# Antibody variants against a helix-hairpin-helix domain protein

The target was the helix-hairpin-helix domain-containing protein from Congzhengia, possibly a single domain of it.

Target sequence: MQNVNRSVIMQPENDVTFDQPQPEAVQSAVPQVININTATKEELMLLSGIGADKAEKIIEYREKEPFKKPKDITKVKGIGEKTYEALADKICVE

Starting antibody Fv, numbered sequentially along each chain: VH: QVQLQQSGAELVRPGTSVKVSCKASGYTFTSHSIQWIKQRPGQGLEWIGVILPSIGYADYNANFKGKATLTADKSSSIVYMQLSSLTSDDSAVYFCARYDSGYTDALDYWGQGTTLTVSS VL: DVVMTQTPLSLPVSLGDQASISCSSSQSFLYSDSYRYVHWYLQKPGQSPKLLIYKASNRASGVPDRFSGSGSGTYFTLKISRVEAEDLGVYFCSQILQLPVTFGGGTKLEIK

Modelled complex:
Amino acid sequence: MQNVNRSVIMQPENDVTFDQPQPEAVQSAVPQVININTATKEELMLLSGIGADKAEKIIEYREKEPFKKPKDITKVKGIGEKTYEALADKICVE
Amino acid sequence: QVQLQQSGAELVRPGTSVKVSCKASGYTFTSHSIQWIKQRPGQGLEWIGVILPSIGYADYNANFKGKATLTADKSSSIVYMQLSSLTSDDSAVYFCARYDSGYTDALDYWGQGTTLTVSS
Amino acid sequence: DVVMTQTPLSLPVSLGDQASISCSSSQSFLYSDSYRYVHWYLQKPGQSPKLLIYKASNRASGVPDRFSGSGSGTYFTLKISRVEAEDLGVYFCSQILQLPVTFGGGTKLEIK
């Protein structure tokens, strides 16, 4: 019944695990933390639970008043505590 | 004018990997993200993931984590998608598309598609 | 994930007919600007999808004015006032309010 392809299971992981971005002039680690006061819309959209609408709302909010601390992202309509908990270690304000 | 030119059709065996390319021209490569979409024959569209070539960072649909890997080469303006541990479920047409965050908020230009056939 | 549900799945028409395609979302777009993140694509036979309508109602470059889009809340509509042969193909709605990007299941516009 099952035609088990052992090559699939035993596939070398190095292509997957070593397929990283090319080193660049500012490669001191691709930023693991997104600055919510300066990030582009597309960068914000990489955050869990942040699509195009919420990213735009973040930008609208910061244009009026910059975020003073990461948790202030919850002041943006549609971003609550659950969303912040998923983001807390992935965002910064400076 | 904006163009996304994808690599040609692939016929591969189960359990192997394949790397599909998408060459961008007609705009500043690092100014837009590239997104990848799967279409099985006669079926709808399924989003695979996105890569931001400016920083080389990618994110994936949960259904494709561990299956797809997106990378970018700024010097050649090419985005790559590698699919690993191929099965017949991976047989599909794969599209790259440009996301236009500045105006339409849509996938405004699409590549021509790359047909992948996984056959034992 | 936001589920986009299109109806009908198949829409047979005669040339010159009006056509209407609907798309509904599993999540509410009740926030004021949500329509800005719903888009329509046309995939003609043998081709890749092409952007047709963006932000619910705006025609992409080169799209004839017989195409119109509208919508609010969870419900969005694409209309073709007079179907021409070049309009045949599969229409997809999409949302990019949240990742993953999701598409409707498609509506095949075809000749009766």

All structures and binding effects described here were computed predictions, not laboratory measurements.

## CDR-H2, CDR-H3 and CDR-L1

Replacing heavy-chain tyrosine 57 with phenylalanine, in CDR-H2, left predicted affinity about unchanged. The replacement kept the aromatic ring and removed its hydroxyl. Neither design could be placed reliably on the target, so no contacts could be compared, and the starting design remained the running best.

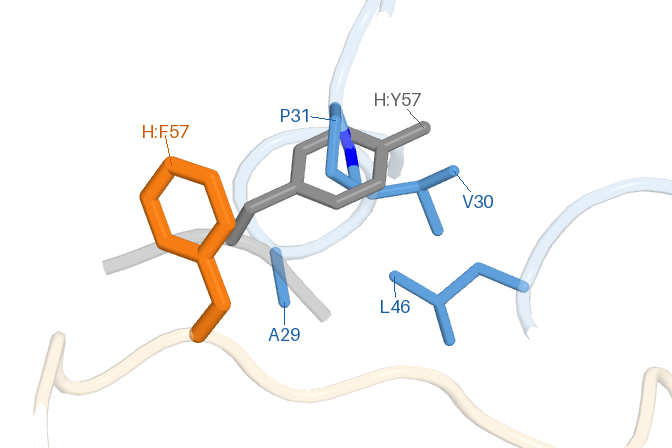
Heavy-chain tyrosine 57 to phenylalanine with target Ala29, Val30, Pro31 and Leu46, showing the old side chain in gray, the new in orange and target residues in blue. The close-ups each come from a single predicted structure, whose polar contacts are dashed; the text follows the consensus of the predictions, so the two can differ.

Changing heavy-chain aspartate 105 to glutamine, in CDR-H3, was expected to reduce affinity. A negative charge gave way to a longer, neutral amide. The binding position was uncertain both before and after, leaving the loss unexplained, and Asp105 was kept.

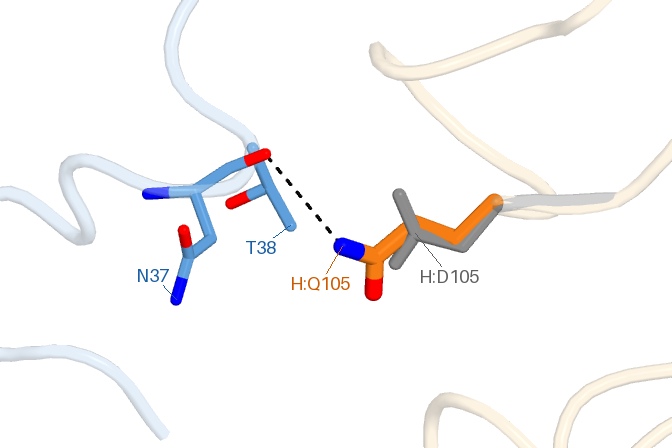
Heavy-chain aspartate 105 to glutamine, overlaid on the variant's pose, with target Asn37 and Thr38.

A variant combining heavy-chain tyrosine 57 to aspartate with light-chain arginine 36 to tyrosine, in CDR-L1, was expected to be a weaker binder. Both replacements made the antibody more negative, but without a dependable pose neither could be tied to the result. Neither was retained.

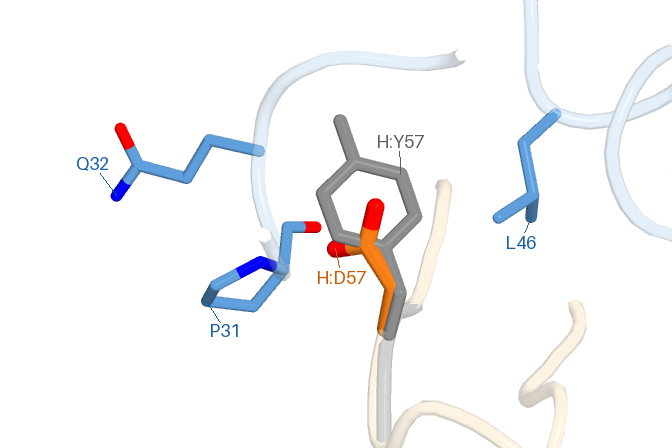
Heavy-chain tyrosine 57 to aspartate, overlaid on the variant's pose, with target Pro31, Gln32 and Leu46.

With light-chain arginine 36 changed to lysine, predicted affinity increased. The positive charge remained, now on a smaller amine group, and the complex took on a pose reliable enough to interpret. Lys36 itself made no lasting contact with the target, so any benefit was presumably indirect. This variant became the running best.

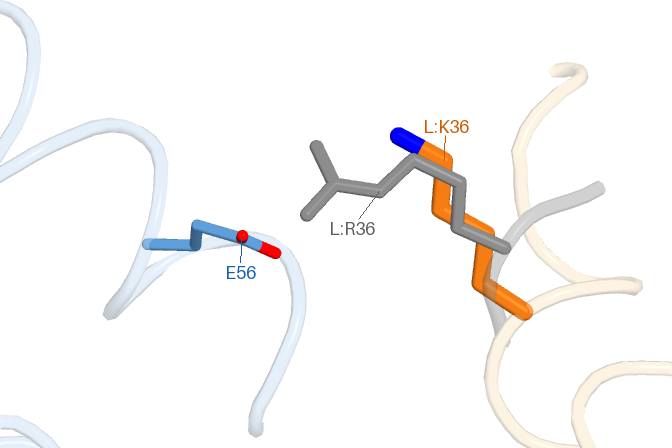
Light-chain arginine 36 to lysine, with target Glu56.

## The heavy chain around target Glu42 and Glu43

Replacing heavy-chain tyrosine 99 with isoleucine, in CDR-H3, was computed to be unfavorable. The tyrosine had rested against Glu42 in a target helix, whereas the variant had no well-defined pose. A shorter, branched side chain probably could not supply the reach and flat surface of the ring. Tyr99 stayed.

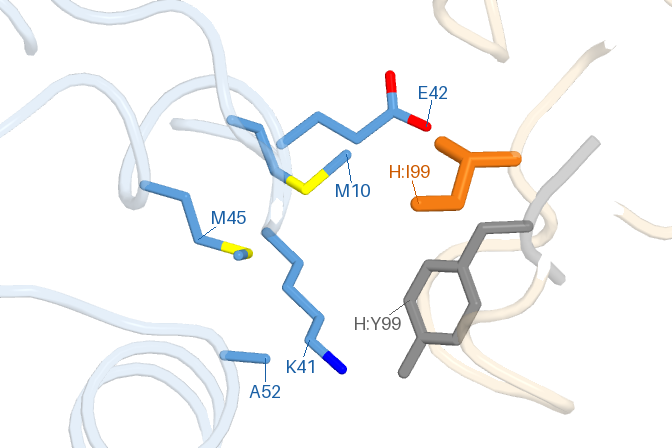
Heavy-chain tyrosine 99 to isoleucine, with target Met10, Lys41, Glu42, Met45 and Ala52.

Heavy-chain serine 33 to histidine, in CDR-H1, together with heavy-chain leucine 52 to asparagine, in CDR-H2, was expected to reduce affinity sharply. Ser33 had hydrogen-bonded to target Glu42 through both its backbone and its side chain, and Leu52 had lain against target Glu42, Glu43 and Leu46. The variant could no longer be placed with confidence. Histidine may have crowded the glutamate, and asparagine may have been too polar to replace the leucine's packing, but the two effects could not be separated. The pair was discarded.

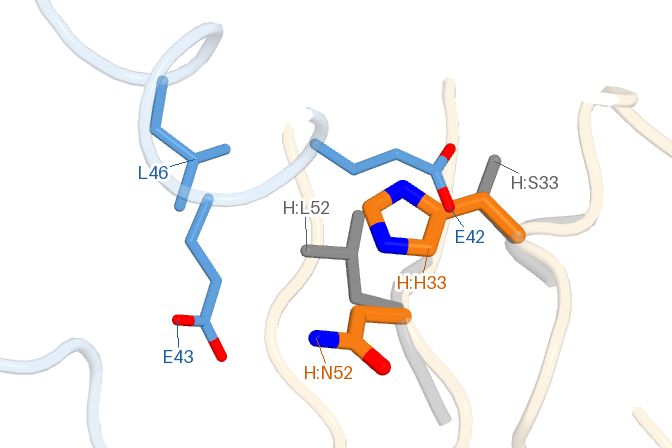
Heavy-chain serine 33 to histidine and leucine 52 to asparagine, overlaid on the earlier pose, with target Glu42, Glu43 and Leu46.

When heavy-chain serine 33 alone was changed to aspartate, predicted affinity decreased greatly. The hydrogen-bonded arrangement with target Glu42 gave way to an uncertain pose. A serine hydroxyl can donate a hydrogen bond to a carboxylate, while an ionized aspartate cannot and would probably repel it. Ser33 was kept.

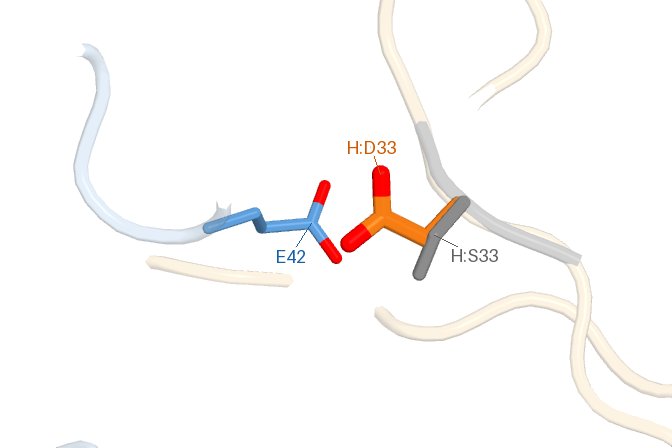
Heavy-chain serine 33 to aspartate, overlaid on the earlier pose, with target Glu42.

Changing heavy-chain isoleucine 55 to aspartate, in CDR-H2, gave a variant expected to be a much weaker binder. The isoleucine had packed against target Pro31 and Glu43, and no reliable pose survived its replacement. Aspartate likely removed useful nonpolar surface while bringing a negative charge up to an acidic stretch of helix. The running best was unchanged.

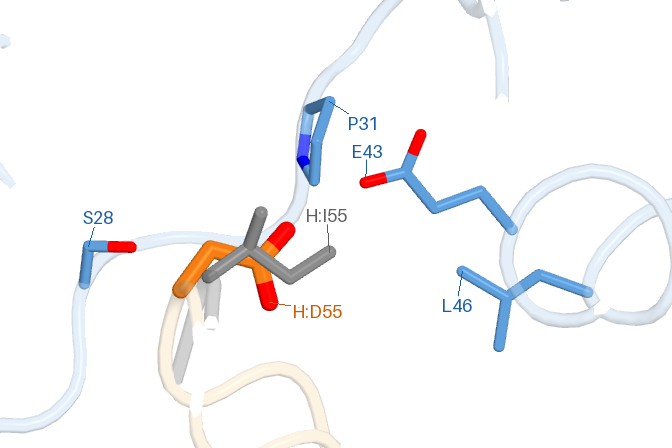
Heavy-chain isoleucine 55 to aspartate, overlaid on the earlier pose, with target Ser28, Pro31, Glu43 and Leu46.

## The light chain at target Ala52 and Asp53, and CDR-H2

Replacing light-chain tyrosine 37 with glutamine, in CDR-L1, was computed to be roughly neutral. Tyrosine had packed against target Ala52 and Asp53 and hydrogen-bonded to target Glu56; glutamine only grazed the first two. The pose shifted, and light-chain Leu97 lost its backbone hydrogen bond with target Ala52 and its packing against Asp53. The contacts did not explain why these losses carried no apparent cost. Tyr37 remained.

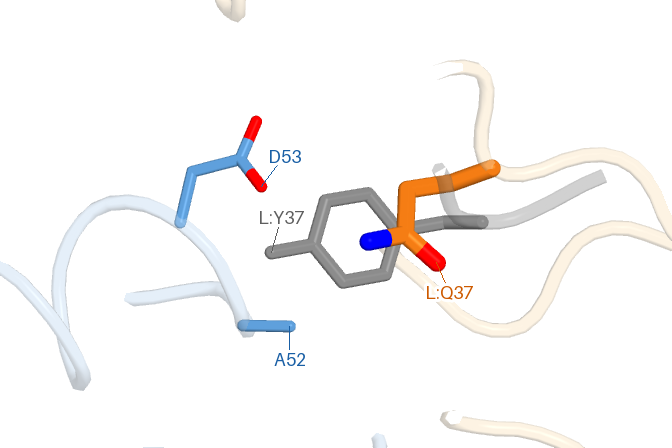
Light-chain tyrosine 37 to glutamine, overlaid on the variant's pose, with target Ala52 and Asp53.

Heavy-chain tyrosine 57 to asparagine, combined with light-chain leucine 97 to alanine in CDR-L3, was expected to enhance affinity. Tyr57 had packed against target Val30 and Leu46, whereas asparagine only brushed those residues and target Gln32. Leu97 had formed a backbone-to-backbone hydrogen bond with target Ala52 and leaned on Asp53; alanine bonded to the backbone of both. The smaller side chain may have let CDR-L3 approach the start of this target helix more closely.

In the shifted pose, heavy-chain Asp59 packed against target Leu46, the light-chain Tyr31 backbone hydrogen-bonded to target Lys57, and light-chain Ser32 hydrogen-bonded to target Asp53. Light-chain Asp33 was also no longer close to the like charge of target Asp53. Neither replacement could be credited alone, and both entered the running best.

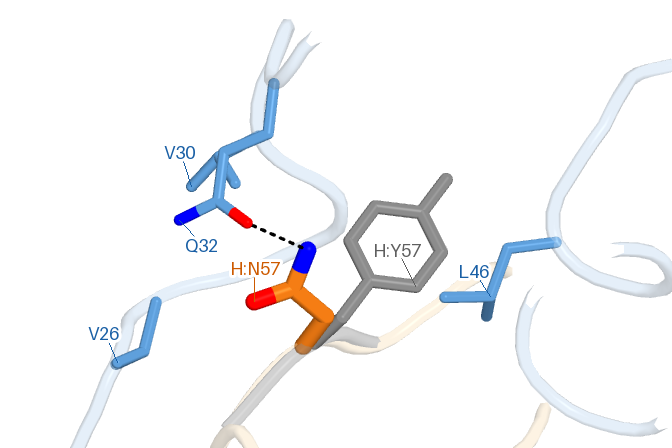
Heavy-chain tyrosine 57 to asparagine, overlaid on the variant's pose, with target Val26, Val30, Gln32 and Leu46.

Predicted affinity decreased when light-chain isoleucine 96, in CDR-L3, was replaced with glutamine. The backbone hydrogen bond with target Ala52 persisted, but the packing against target Met45 disappeared, suggesting that the methionine was better matched by a nonpolar neighbor. The pose moved and heavy-chain Asn57 came to rest on target Gln32, evidently without making up the difference. Ile96 was kept.

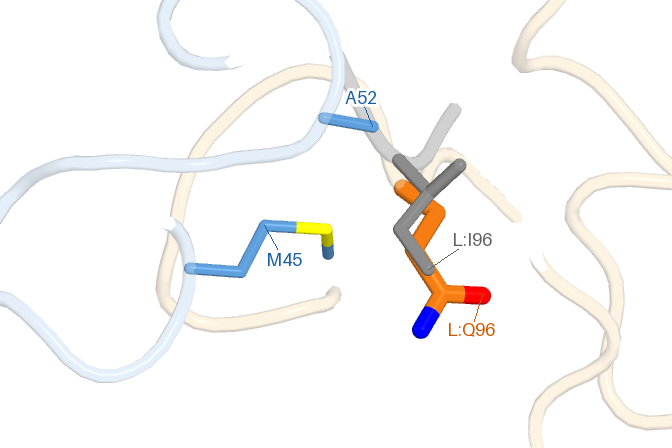
Light-chain isoleucine 96 to glutamine, with target Met45 and Ala52.

A variant changing heavy-chain alanine 58 to phenylalanine, in CDR-H2, scored about level with the running best in the predictions. Alanine had made only glancing contact with target Leu46, while the ring packed against target Pro31. As the pose adjusted, the heavy-chain Ile55 backbone hydrogen-bonded to target Gln32 and heavy-chain Asn57 packed against target Gln32 and Leu46, but heavy-chain Asp59 left Leu46. The added contacts brought no clear net benefit, and the replacement was not carried forward.

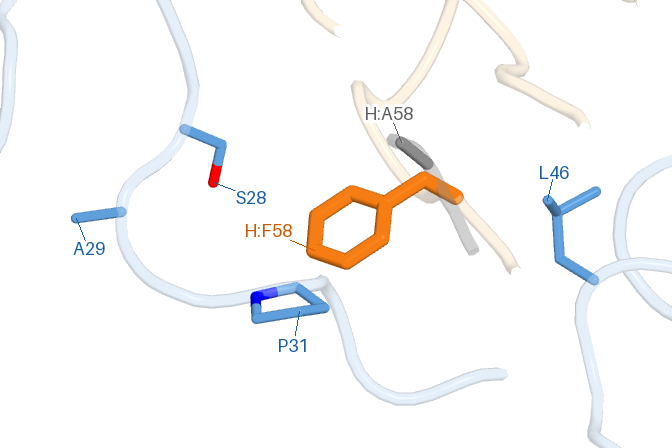
Heavy-chain alanine 58 to phenylalanine, with target Ser28, Ala29, Pro31 and Leu46.

## CDR-H3 and the light-chain loops

Heavy-chain serine 101 to tyrosine, in CDR-H3, paired with light-chain serine 32 to lysine, in CDR-L1, was computed to be strongly unfavorable. Ser101 had sat against target Lys41 and Glu42, its backbone hydrogen-bonding to Lys41, and Ser32 had both touched and hydrogen-bonded to target Asp53. The variant lacked a dependable pose. Either larger side chain might have overfilled a close contact, even though lysine complemented the aspartate in charge. Both serines stayed.

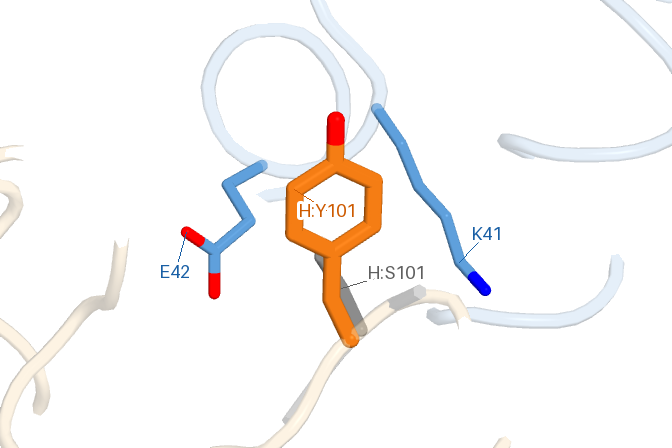
Heavy-chain serine 101 to tyrosine, overlaid on the earlier pose, with target Lys41 and Glu42.

Combining heavy-chain serine 101 to histidine with light-chain alanine 97 to valine produced a large decrease in predicted affinity. Ser101 had contacted target Lys41 and Glu42, and Ala97 had bonded to the backbone of target Ala52 and Asp53; the variant's placement was uncertain. A ring at the first site or a branch close to the backbone at the second could have disturbed the fit, but neither was tested alone. The pair was not retained.

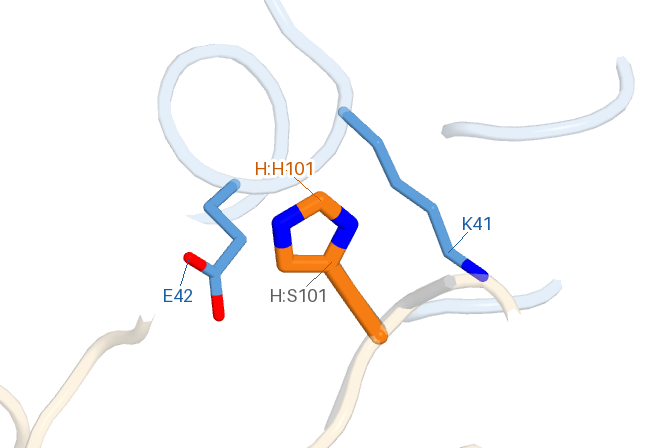
Heavy-chain serine 101 to histidine, overlaid on the earlier pose, with target Lys41 and Glu42.

Replacing light-chain glutamine 98 with lysine, in CDR-L3, was expected to enhance affinity greatly. Glutamine had scarcely reached target Gly51, whereas lysine formed a salt bridge with target Asp53. That pairing apparently outweighed the nearby positive charge of target Lys54.

The accompanying shift in pose may also have contributed. Light-chain Tyr31 traded its backbone hydrogen bond to target Lys57 for packing against target Asp53, Lys54 and Lys57. Heavy-chain Asp105 was no longer near the like-charged target Glu56, although heavy-chain Asp59 lost its contact with target Leu46. This variant became the running best.

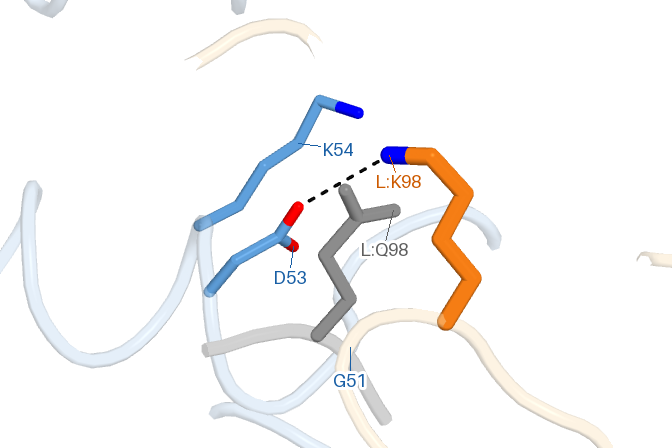
Light-chain glutamine 98 to lysine, with target Gly51, Asp53 and Lys54.

With light-chain alanine 97 changed to proline, the variant scored far below the running best in the predictions. Alanine had hydrogen-bonded backbone to backbone with target Ala52 and Asp53 and packed against Asp53, while the proline variant had no trustworthy pose. Proline lacks an amide hydrogen and restricts backbone geometry, either of which could have upset this pairing. Ala97 was kept.

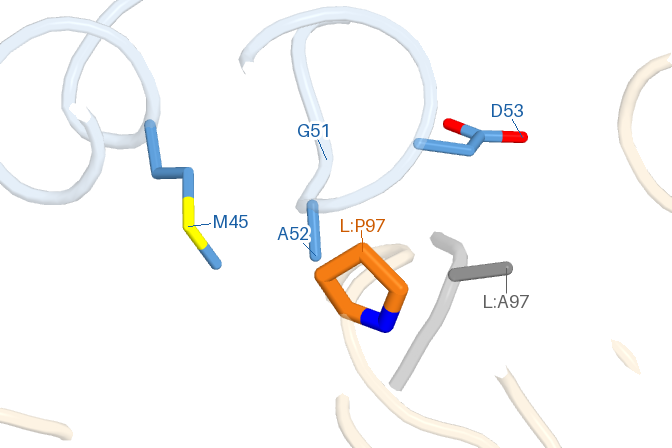
Light-chain alanine 97 to proline, overlaid on the earlier pose, with target Met45, Gly51, Ala52 and Asp53.

Changing light-chain tyrosine 37 to histidine had little effect on predicted affinity. The smaller ring preserved the packing against target Ala52 and Asp53 and also reached Glu56. The pose shifted, bringing heavy-chain Ser101 against target Lys41 and light-chain Ile96 against target Ala52, but returning heavy-chain Asp105 to the vicinity of target Glu56. Together with the glutamine result, this suggested a tolerant position. The running best kept its tyrosine.

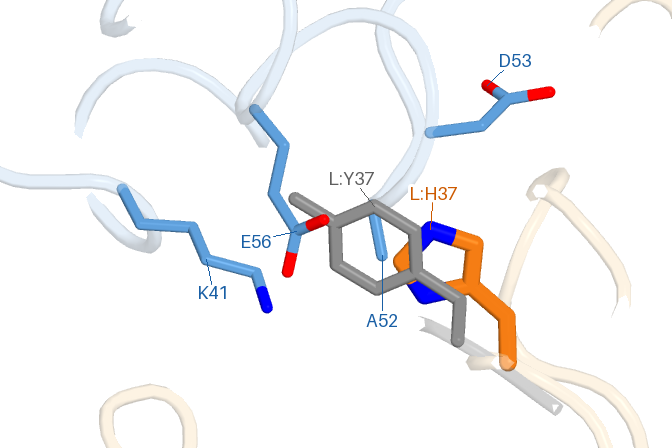
Light-chain tyrosine 37 to histidine, with target Lys41, Ala52, Asp53 and Glu56.

Replacing light-chain alanine 97 with tyrosine was computed to be highly unfavorable. The backbone hydrogen bonds with target Ala52 and Asp53 were lost, and tyrosine made only faint contact with target Gly51 and Ala52. Its bulk probably held the loop away from the helix. In the altered pose, light-chain Tyr31 lost its packing against target Asp53 and Lys57 and its hydrogen bond to the target Lys77 backbone, while heavy-chain Asp105 approached target Glu56. A new hydrogen bond from light-chain Tyr37 to target Asp53 and packing of heavy-chain Ser101 against target Lys41 did not compensate. The replacement was dropped.

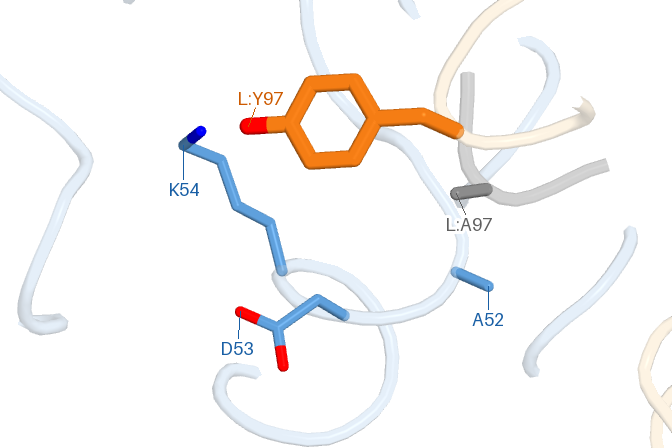
Light-chain alanine 97 to tyrosine, with target Ala52, Asp53 and Lys54.

## The whole interface

The best design overall carried heavy-chain tyrosine 57 to asparagine and light-chain arginine 36 to lysine, leucine 97 to alanine and glutamine 98 to lysine. It was expected to be a much stronger binder than the starting design, and its interface was predicted with confidence.

Final sequence: VH: QVQLQQSGAELVRPGTSVKVSCKASGYTFTSHSIQWIKQRPGQGLEWIGVILPSIGNADYNANFKGKATLTADKSSSIVYMQLSSLTSDDSAVYFCARYDSGYTDALDYWGQGTTLTVSS VL: DVVMTQTPLSLPVSLGDQASISCSSSQSFLYSDSYKYVHWYLQKPGQSPKLLIYKASNRASGVPDRFSGSGSGTYFTLKISRVEAEDLGVYFCSQIAKLPVTFGGGTKLEIK

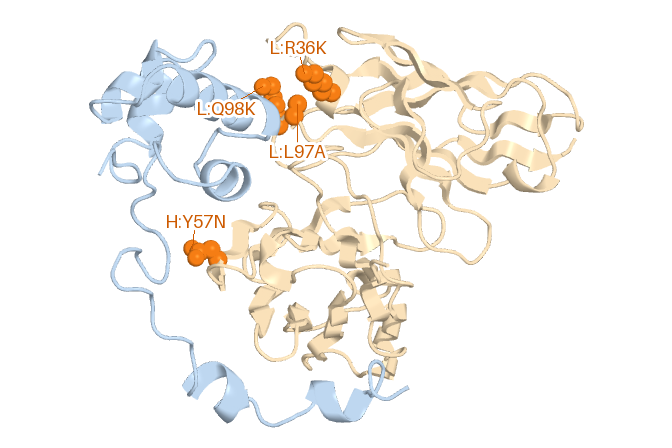
The whole final complex, with the target in pale blue, the antibody in pale orange and side chains differing from the start as orange spheres.

The predictions favored a binder that engaged two helical patches on the target. At the patch from Lys41 to Leu46, they favored a small hydrogen-bond donor, heavy-chain Ser33, facing target Glu42, with aromatic or aliphatic packing around it from heavy-chain Tyr99, Leu52 and Ile55. Heavy-chain Ser101 also lay against target Glu42, and heavy-chain Asp105 formed a salt bridge with target Lys41, which may explain why its charge was preferred. Target Met45 was met by heavy-chain Tyr99 and light-chain Leu99, and appeared to suit nonpolar partners.

At the patch beginning with target Ala52 and Asp53, the predictions favored backbone hydrogen bonds from light-chain Ile96 and Ala97, with a nonpolar side chain at 96, a small non-proline residue at 97 and lysine at 98 to pair with Asp53. Light-chain Tyr31 extended the contact across target Lys54, Lys57 and Lys77, and light-chain Asp33 formed a salt bridge with target Lys57 despite the nearby Glu60. Lysine was preferred to arginine at light-chain 36 for no evident reason, while light-chain 37 and heavy-chain 58 tolerated the changes tried.

The predictions argued against acidic side chains at heavy-chain 33 and 55, facing target Glu42 and Glu43, and against proline or a bulky ring at light-chain 97. Enlarging heavy-chain Ser101 or light-chain Ser32 also looked risky, although that evidence came only from paired replacements.